The target is the bacterial small ribosomal subunit protein bS20.

Target sequence: MANSRSAEKRVKVNRQKRARNISGKSALKTIVKKYEAALANDPTSAPAHLRQAFKALDQAAAKGIIHKNTASRKKSRLSKRLAKNA

Starting antibody Fv, numbered sequentially along each chain: VH: QVQLQESGPGLVKPSETLSLTCTVSGFSIRLSFWHWVRQAPGKGLEWLGVIDYFGYAEYNTPFTSRLTISVDTSKNQFSLKLSSVTAADTAVYYCARNGKGYFSHWGQGTLVTVSS VL: EIVLTQSPDFQSVTPKEKVTITCRASQSLGKYLHWYQQKPDQSPKLLIKHISTLASGIPSRFSGSGSGTDFTLTINSLEAEDAATYYCQQSEDMPYTFGQGTKLEIK

Predicted starting complex, target first:
């Protein structure tokens, strides 16, 4: 009885965590795409979009949506693109 | 007119930390990327690293464990710290402003000698 | 890391002659190849950005060309003041790298 309730709680918690991660990753994708569009089409606004992308990546890493090493690699990649193009 | 000026001690003892500051005038440090480049006597140019205006830095591979680049926006300055120096670190050190991947503005350079 | 190899290492040249310096990269650079001039006891000075675009204030006797992995700096009619060391630099990928330099002297 107690083990069965514990198992049911773990399934529900895992499902909720998975849904938050999918939503969080989709939001990150959108923010990164806005930066890439700005870099291509409106370079003067690209630094402001990079700031928003960095903030979102750090927040996602703090929430466990992505690993901190993943956030660092993505920030490095985005920053390098701005350095050589803007 | 944008100007960059390096400052710091010209003599550093082996095993200690080399510390330099670049003062930027005529431009806000928050609006560009900033590089450090060095040149050993009689040798070529060596890129050390860059810092963006959020404080994120990239370093050349041999320096990743010893080099720290930082920014102080209140003073319009960025800095280099190189730990555990040896005679091989004797060089002229330049700060430079990022253009679009090229170095559009250079400081005058400062010689740092590593000697006992 | 991208290696840049310049040729020649050293050249002694008569005024008014055409000078050609080459830079070869270990991988394709796109447009991200730049040239600098450095006179003794001075900071490097940007000559050419993105292969062929002259930097502000650079005389038109300087030109750049190339693509892929092979790039050239040309001085069409050498002046005495052009005695210097010349470096190529790539910004295709970090770490940014320089060629070993080409020293030009006047005969």

All structures and effects described here come from computational predictions assessed at the binding interface, not from measurements.

## Candidate 1: heavy F54T + light Y96H

Heavy Phe54 rests against target Leu50, Arg51 and Phe54, while light Tyr96 grazes target Ala83 and Lys84. Relative to the starting baseline, F54T+Y96H is likely very detrimental to binding. No reliable bound arrangement emerges. Threonine probably cannot cover the surface that the phenyl ring does, but either mutation could be responsible.

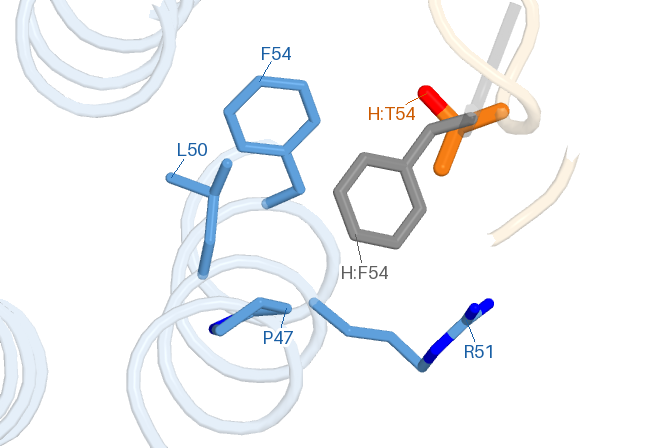
Heavy F54T is overlaid on the baseline pose near target Pro47, Leu50, Arg51 and Phe54, with the old side chain gray, the new one orange and target residues blue. The close-ups each come from a single predicted structure, whose polar contacts are dashed; the text follows the consensus of the predictions, so the two can differ.

## Candidate 2: light S91Q+Y96E

Light Ser91 only brushes target Lys84, as does light Tyr96. The binder bearing S91Q+Y96E is predicted to fall far short of the baseline. Its placement is uncertain, so contacts cannot explain the loss, but an acid near a lysine evidently does not guarantee a gain.

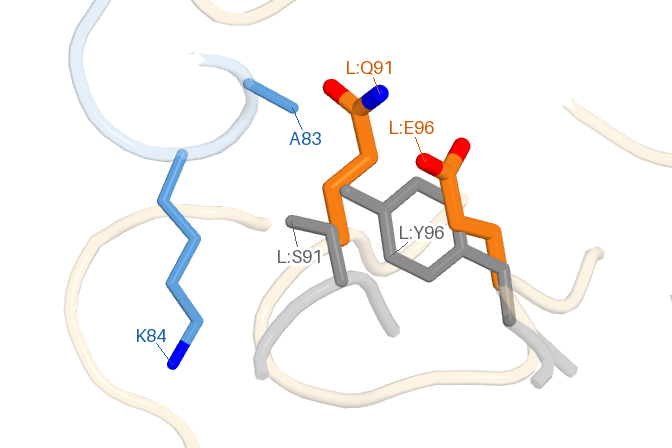
Light S91Q+Y96E is shown with target Ala83 and Lys84.

## Candidate 3: heavy G99I + light Y96D

Heavy Gly99 sits at the edge of target Ala83 and Ala86, and light Tyr96 at the edge of target Ala83 and Lys84. G99I+Y96D produces much weaker predicted binding, with no dependable pose. Isoleucine may crowd the loop, aspartate may be a poor substitute for a ring, or both.

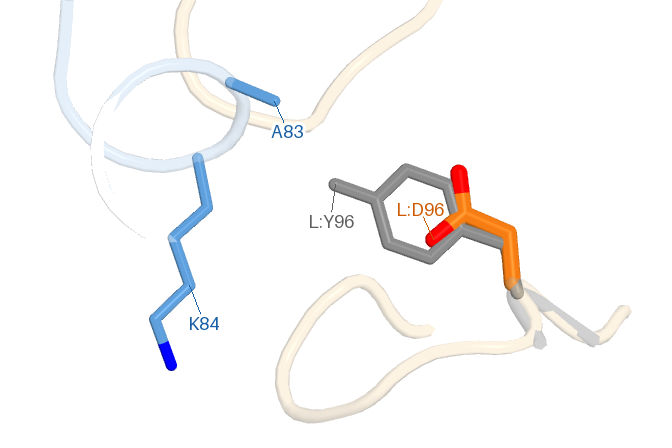
Light Y96D is overlaid on the baseline pose beside target Ala83 and Lys84.

## Candidate 4: heavy F33A

Heavy Phe33, in CDR-H1, lies against target Ser79, Leu82 and Ala83. F33A is likely a setback. Alanine makes no consistent target contact, and although heavy Glu58 gains a salt bridge to target Lys80, this apparently does not repay the lost packing in this background.

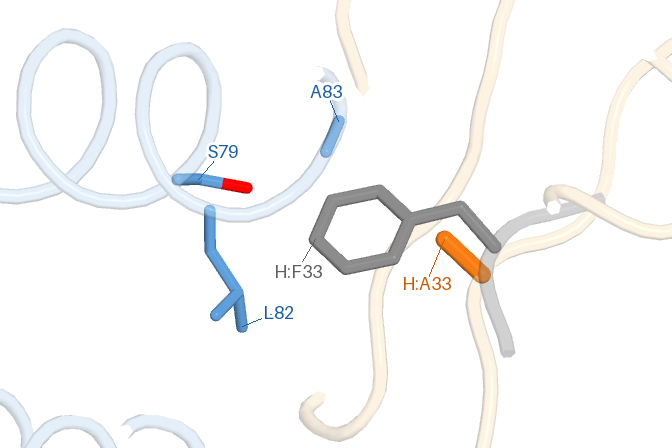
Heavy F33A is shown with target Ser79, Leu82 and Ala83.

## Candidate 5: heavy E58S+K100Y

Heavy Glu58 hydrogen-bonds to target Ser76 and touches target Lys80, while heavy Lys100 lies along target Asn85 and Ala86. E58S+K100Y is likely detrimental to binding. Tyrosine keeps the lysine's contacts, but serine loses the hydrogen bond and hardly reaches Lys80, and heavy Tyr56 leaves target Phe54. The cost may lie in these losses or in removing the lysine's charge.

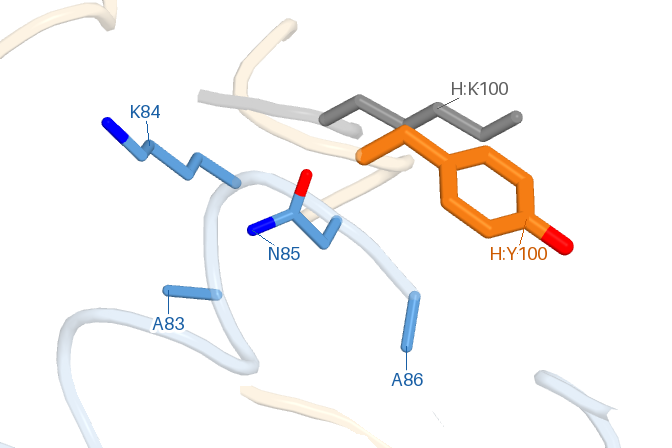
Heavy K100Y is shown with target Ala83 through Ala86.

## Candidate 6: light Y96R

Here light Tyr96, the CDR-L3 residue grazing target Ala83 and Lys84, changes alone. The binder bearing Y96R is predicted to underperform the baseline badly. Arginine makes the same faint contacts, so these offer no explanation. A positive charge near Lys84 and the loss of the ring are both plausible causes.

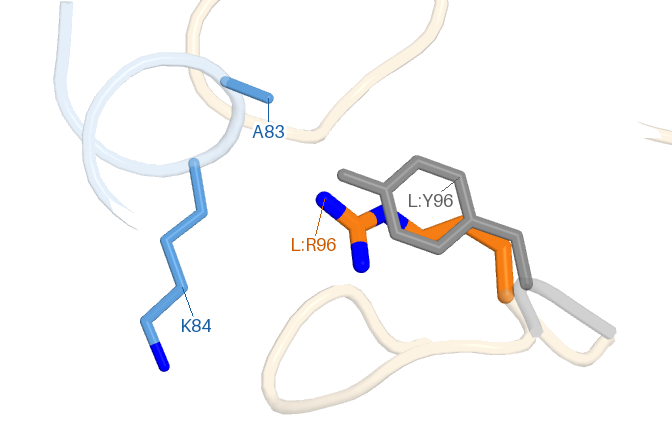
Light Y96R is shown with target Ala83 and Lys84.

## Candidate 7: heavy F54E

Heavy Phe54, in CDR-H2, covers target Leu50, Arg51 and Phe54. F54E produces far weaker predicted binding, and the binder cannot be placed with confidence. Despite its arginine, this patch seems to need a broad nonpolar partner more than an opposite charge.

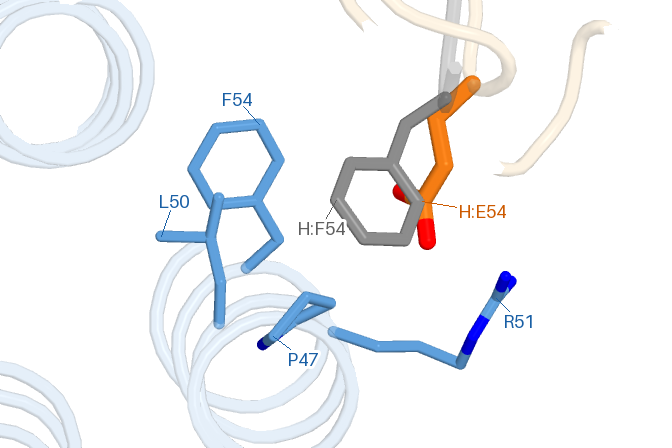
Heavy F54E is overlaid on the baseline pose near target Pro47, Leu50, Arg51 and Phe54.

## Candidate 8: heavy D52V + light Y96W

Heavy Asp52 hydrogen-bonds to target Ser79, and light Tyr96 skims target Ala83 and Lys84. D52V+Y96W is likely a large improvement, and it becomes the baseline.

Tryptophan now packs against Ala83 and Lys84, while valine gives up the hydrogen bond and just reaches target Pro47. Heavy Leu31, Phe33 and Tyr53 gain packing with target Thr44, Leu50 and Ala48, respectively, whereas heavy Tyr56 and Glu58 lose it with target Ser76 and Lys80. The larger ring may fill space better, and valine may avoid the cost of burying a charge, but neither mutation is tested alone.

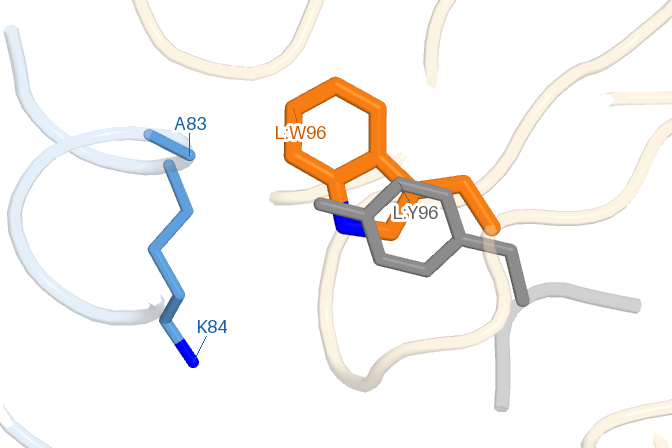
Light Y96W is shown with target Ala83 and Lys84.

## Candidate 9: heavy E58L

Heavy Glu58 still hydrogen-bonds to target Ser76. E58L is likely neutral for binding and is not kept. Leucine leans on target Lys80 instead, and heavy Tyr56 reaches target Lys75, so new packing may offset the lost bond.

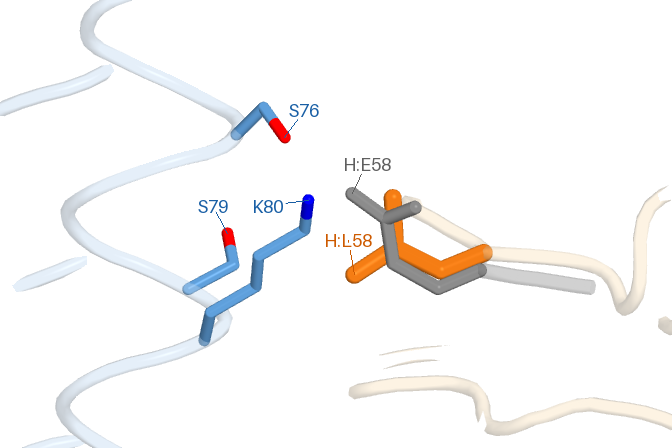
Heavy E58L is shown with target Ser76, Ser79 and Lys80.

## Candidate 10: heavy F54Y+K100Q

Heavy Phe54 meets target Leu50, Arg51 and Phe54, and heavy Lys100 meets target Asn85 and Ala86. The binder bearing F54Y+K100Q is predicted to underperform the baseline. Both new residues keep those partners, but heavy Leu31, Phe33 and Tyr53 lose the packing gained in candidate 8. The added hydroxyl may shift the fit, although K100Q could also contribute.

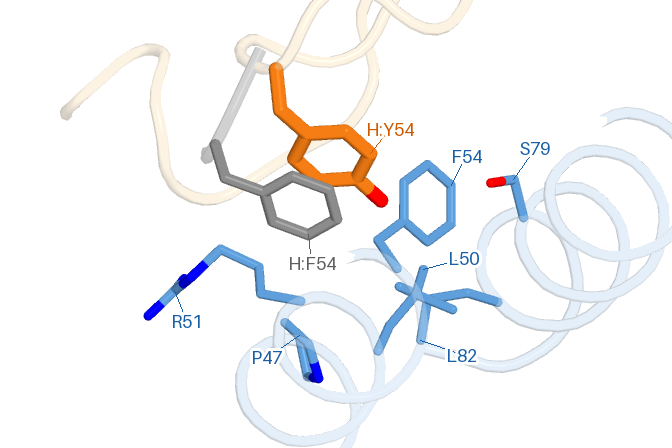
Heavy F54Y is shown with target Pro47, Leu50, Arg51, Phe54, Ser79 and Leu82.

## Candidate 11: heavy L31Q+S32Y

Heavy Leu31 rests on target Thr44, and heavy Ser32 brushes target Pro47. L31Q+S32Y leaves predicted binding about the same, so the baseline stands. Glutamine keeps the Thr44 contact and tyrosine only skims Thr44 and Pro47, suggesting a tolerant rim of the interface.

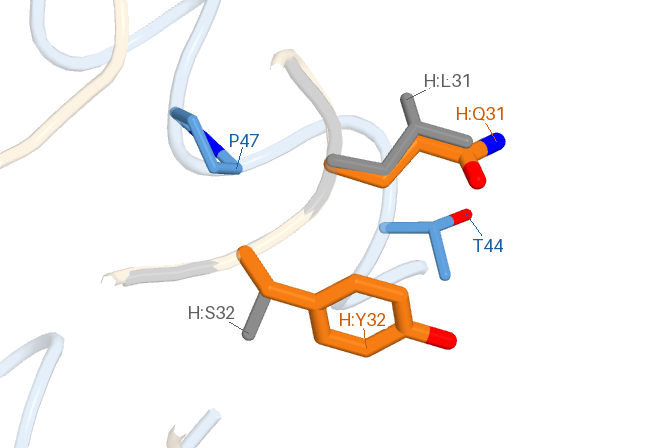
Heavy L31Q+S32Y is shown with target Thr44 and Pro47.

## Candidate 12: heavy F54L

Leucine replaces heavy Phe54, the ring spanning target Leu50, Arg51 and Phe54. F54L is likely a major setback. Leucine keeps the latter two but misses Leu50. Heavy Leu31 and Tyr53 lose packing at target Thr44, Pro47 and Ala48, while heavy Tyr56 and Glu58 gain it at target Lys75, Ser76 and Lys80. Hydrophobicity alone seems insufficient, and the ring's size and flatness probably help seat the loop.

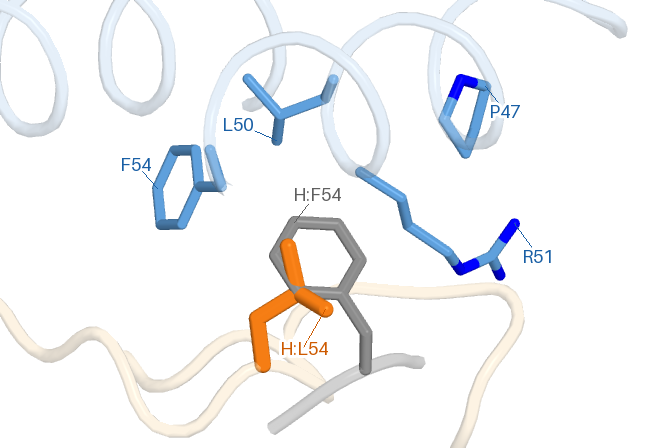
Heavy F54L is shown with target Pro47, Leu50, Arg51 and Phe54.

## Candidate 13: heavy F54Y+K100N

Heavy Phe54, on the target Leu50 patch, again changes together with heavy Lys100, on target Asn85 and Ala86. F54Y+K100N is likely very detrimental to binding. Both positions retain their partners, and heavy Tyr56 gains target Ser76, but heavy Leu31, Phe33 and Tyr53 lose target Thr44, Leu50 and Pro47, respectively. Only heavy position 100 differs from candidate 10, so the shorter asparagine appears less suitable than glutamine in this pairing.

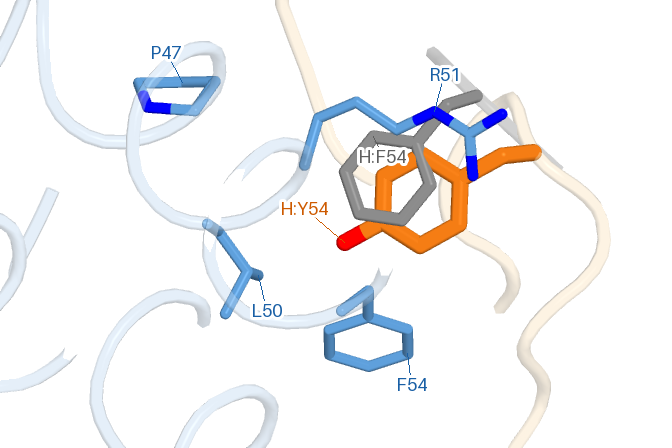
Heavy F54Y is shown with target Pro47, Leu50, Arg51 and Phe54.

## Candidate 14: light S91E

Light Ser91 has only marginal contact with target Lys84. The binder bearing S91E is predicted to perform far below the baseline. Glutamate stays marginal and forms no salt bridge. Light Tyr32 loses its hydrogen bond to target Asn85, and heavy Lys100 trades packing against target Ala86 for a backbone hydrogen bond. A larger, unpaired acid probably disturbs its neighbors.

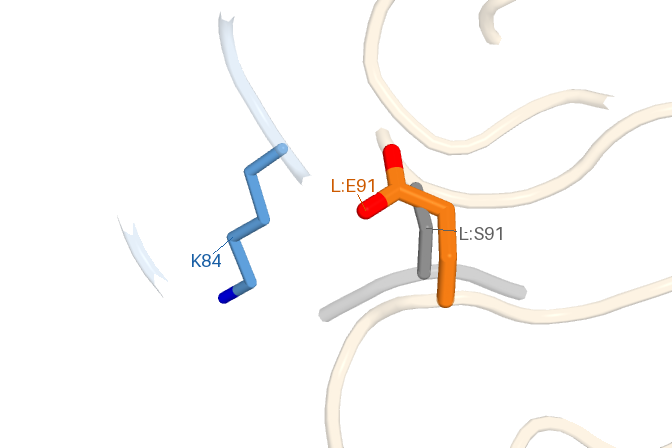
Light S91E is shown with target Lys84.

## Candidate 15: heavy F33A

In the current baseline, heavy Phe33 contacts target Leu50, Ser79, Leu82 and Ala83. F33A produces tighter predicted binding and is carried forward. Alanine merely grazes Leu82, so direct contacts do not explain the gain. The same mutation is unfavorable in candidate 4, before D52V+Y96W. With that pair present, removing the ring may let the surfaces settle together. A mutation's value depends on its background.

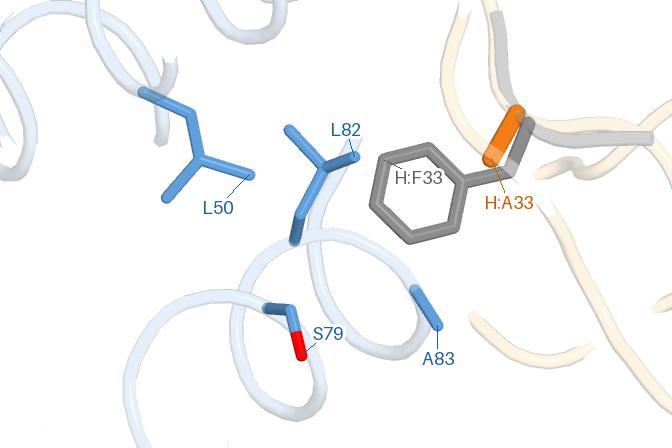
Heavy F33A is shown with target Leu50, Ser79, Leu82 and Ala83.

## Candidate 16: heavy Y53I

Heavy Tyr53 lies across target Pro47, Ala48 and Arg51. Y53I is likely a step backward. Isoleucine contacts target Pro47, Leu50, Arg51 and Phe54, and heavy Val52 and Tyr56 also gain packing. However, heavy Phe54 loses target Leu50 and Phe54, and heavy Leu31 loses target Thr44. Isoleucine seems to displace a neighbor better suited to that patch.

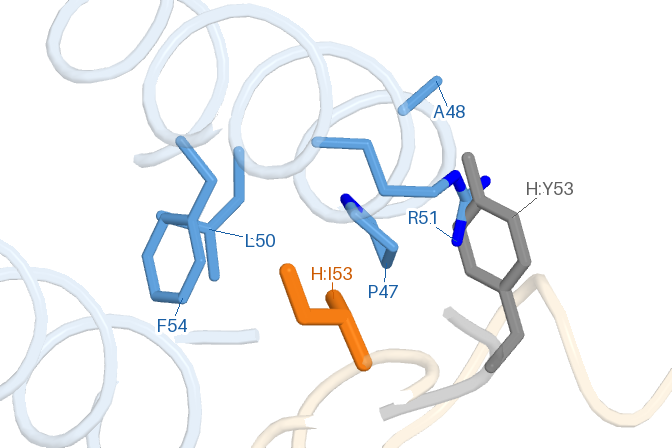
Heavy Y53I is shown with target Pro47, Ala48, Leu50, Arg51 and Phe54.

## Candidate 17: heavy R30S+L31K

Heavy Arg30 sits near the similarly charged target Arg51, and heavy Leu31 touches target Thr44. R30S+L31K is likely neutral for binding and is not kept. Serine brushes target Thr44 and Pro47, while lysine preserves the Thr44 packing. Either the repulsion is minor or the two mutations offset each other.

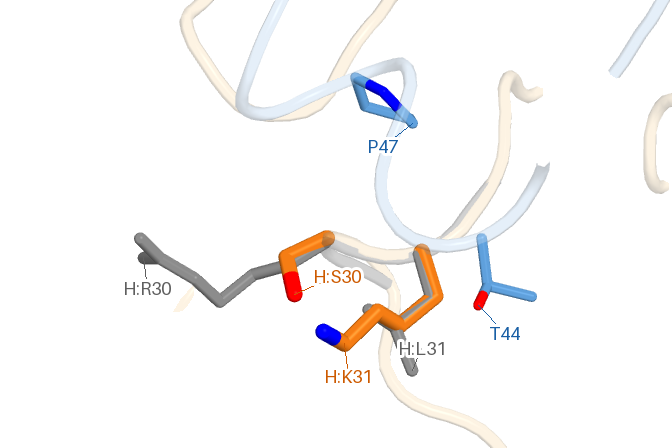
Heavy R30S+L31K is shown with target Thr44 and Pro47.

## Candidate 18: heavy E58Q

Heavy Glu58 now hydrogen-bonds to target Ser76 and Ser79. The binder bearing E58Q is predicted to perform like the baseline, which stays in place. Glutamine retains only the Ser79 bond, suggesting that neither the charge nor the Ser76 bond is essential.

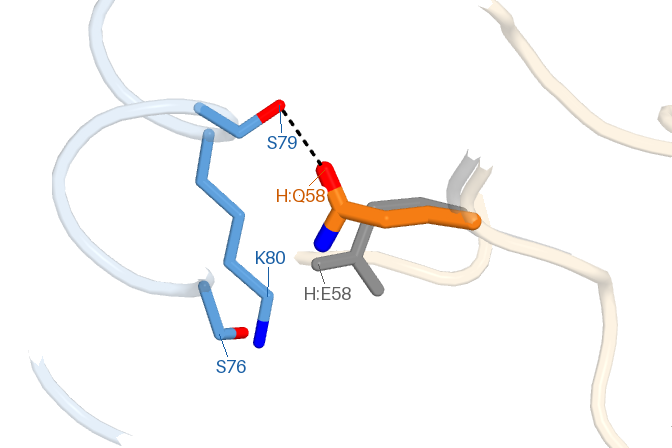
Heavy E58Q is shown with target Ser76, Ser79 and Lys80.

## What the predictions favor

The best design is candidate 15, which carries heavy F33A+D52V and light Y96W and is predicted to bind far better than the start.

Final sequence: VH: QVQLQESGPGLVKPSETLSLTCTVSGFSIRLSAWHWVRQAPGKGLEWLGVIVYFGYAEYNTPFTSRLTISVDTSKNQFSLKLSSVTAADTAVYYCARNGKGYFSHWGQGTLVTVSS VL: EIVLTQSPDFQSVTPKEKVTITCRASQSLGKYLHWYQQKPDQSPKLLIKHISTLASGIPSRFSGSGSGTDFTLTINSLEAEDAATYYCQQSEDMPWTFGQGTKLEIK

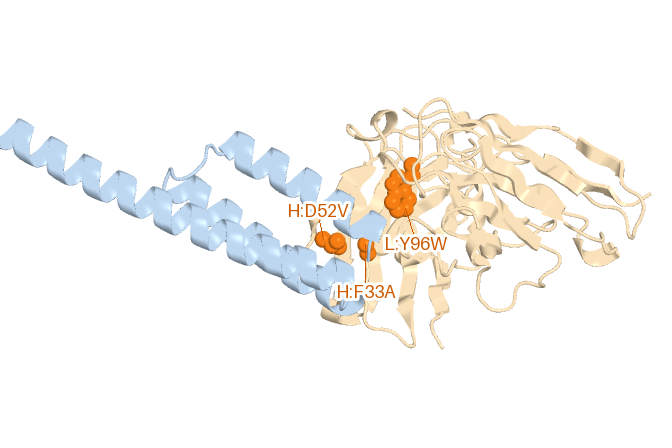
The final complex shows the target in pale blue and the binder in pale orange, with the side chains of heavy F33A+D52V and light Y96W as orange spheres.

The predictions favor aromatic packing on two target patches. Around target Pro47, Leu50, Arg51 and Phe54, they prefer heavy Tyr53 and especially heavy Phe54, where every candidate with a replacement fares worse. At target Ala83, they prefer light Trp96, introduced together with the nonpolar heavy Val52. A small residue at heavy 33 is favored only with that pair present.

Polar contacts hold the target's C-terminal end. Heavy Asn98 and Gly101 hydrogen-bond to the backbone of target Ala83, light Glu92 pairs with target Lys84, and light Tyr32 bonds to target Asn85, although none of these is varied. Heavy Lys100 is reasonable to retain, though it is never changed alone. Heavy positions 30 to 32 appear tolerant, and heavy 58 accepts leucine or glutamine.

The predictions argue against an acid at heavy 54 or light 91 and against either charge at light 96, even where a nearby target arginine or lysine seems to invite a salt bridge.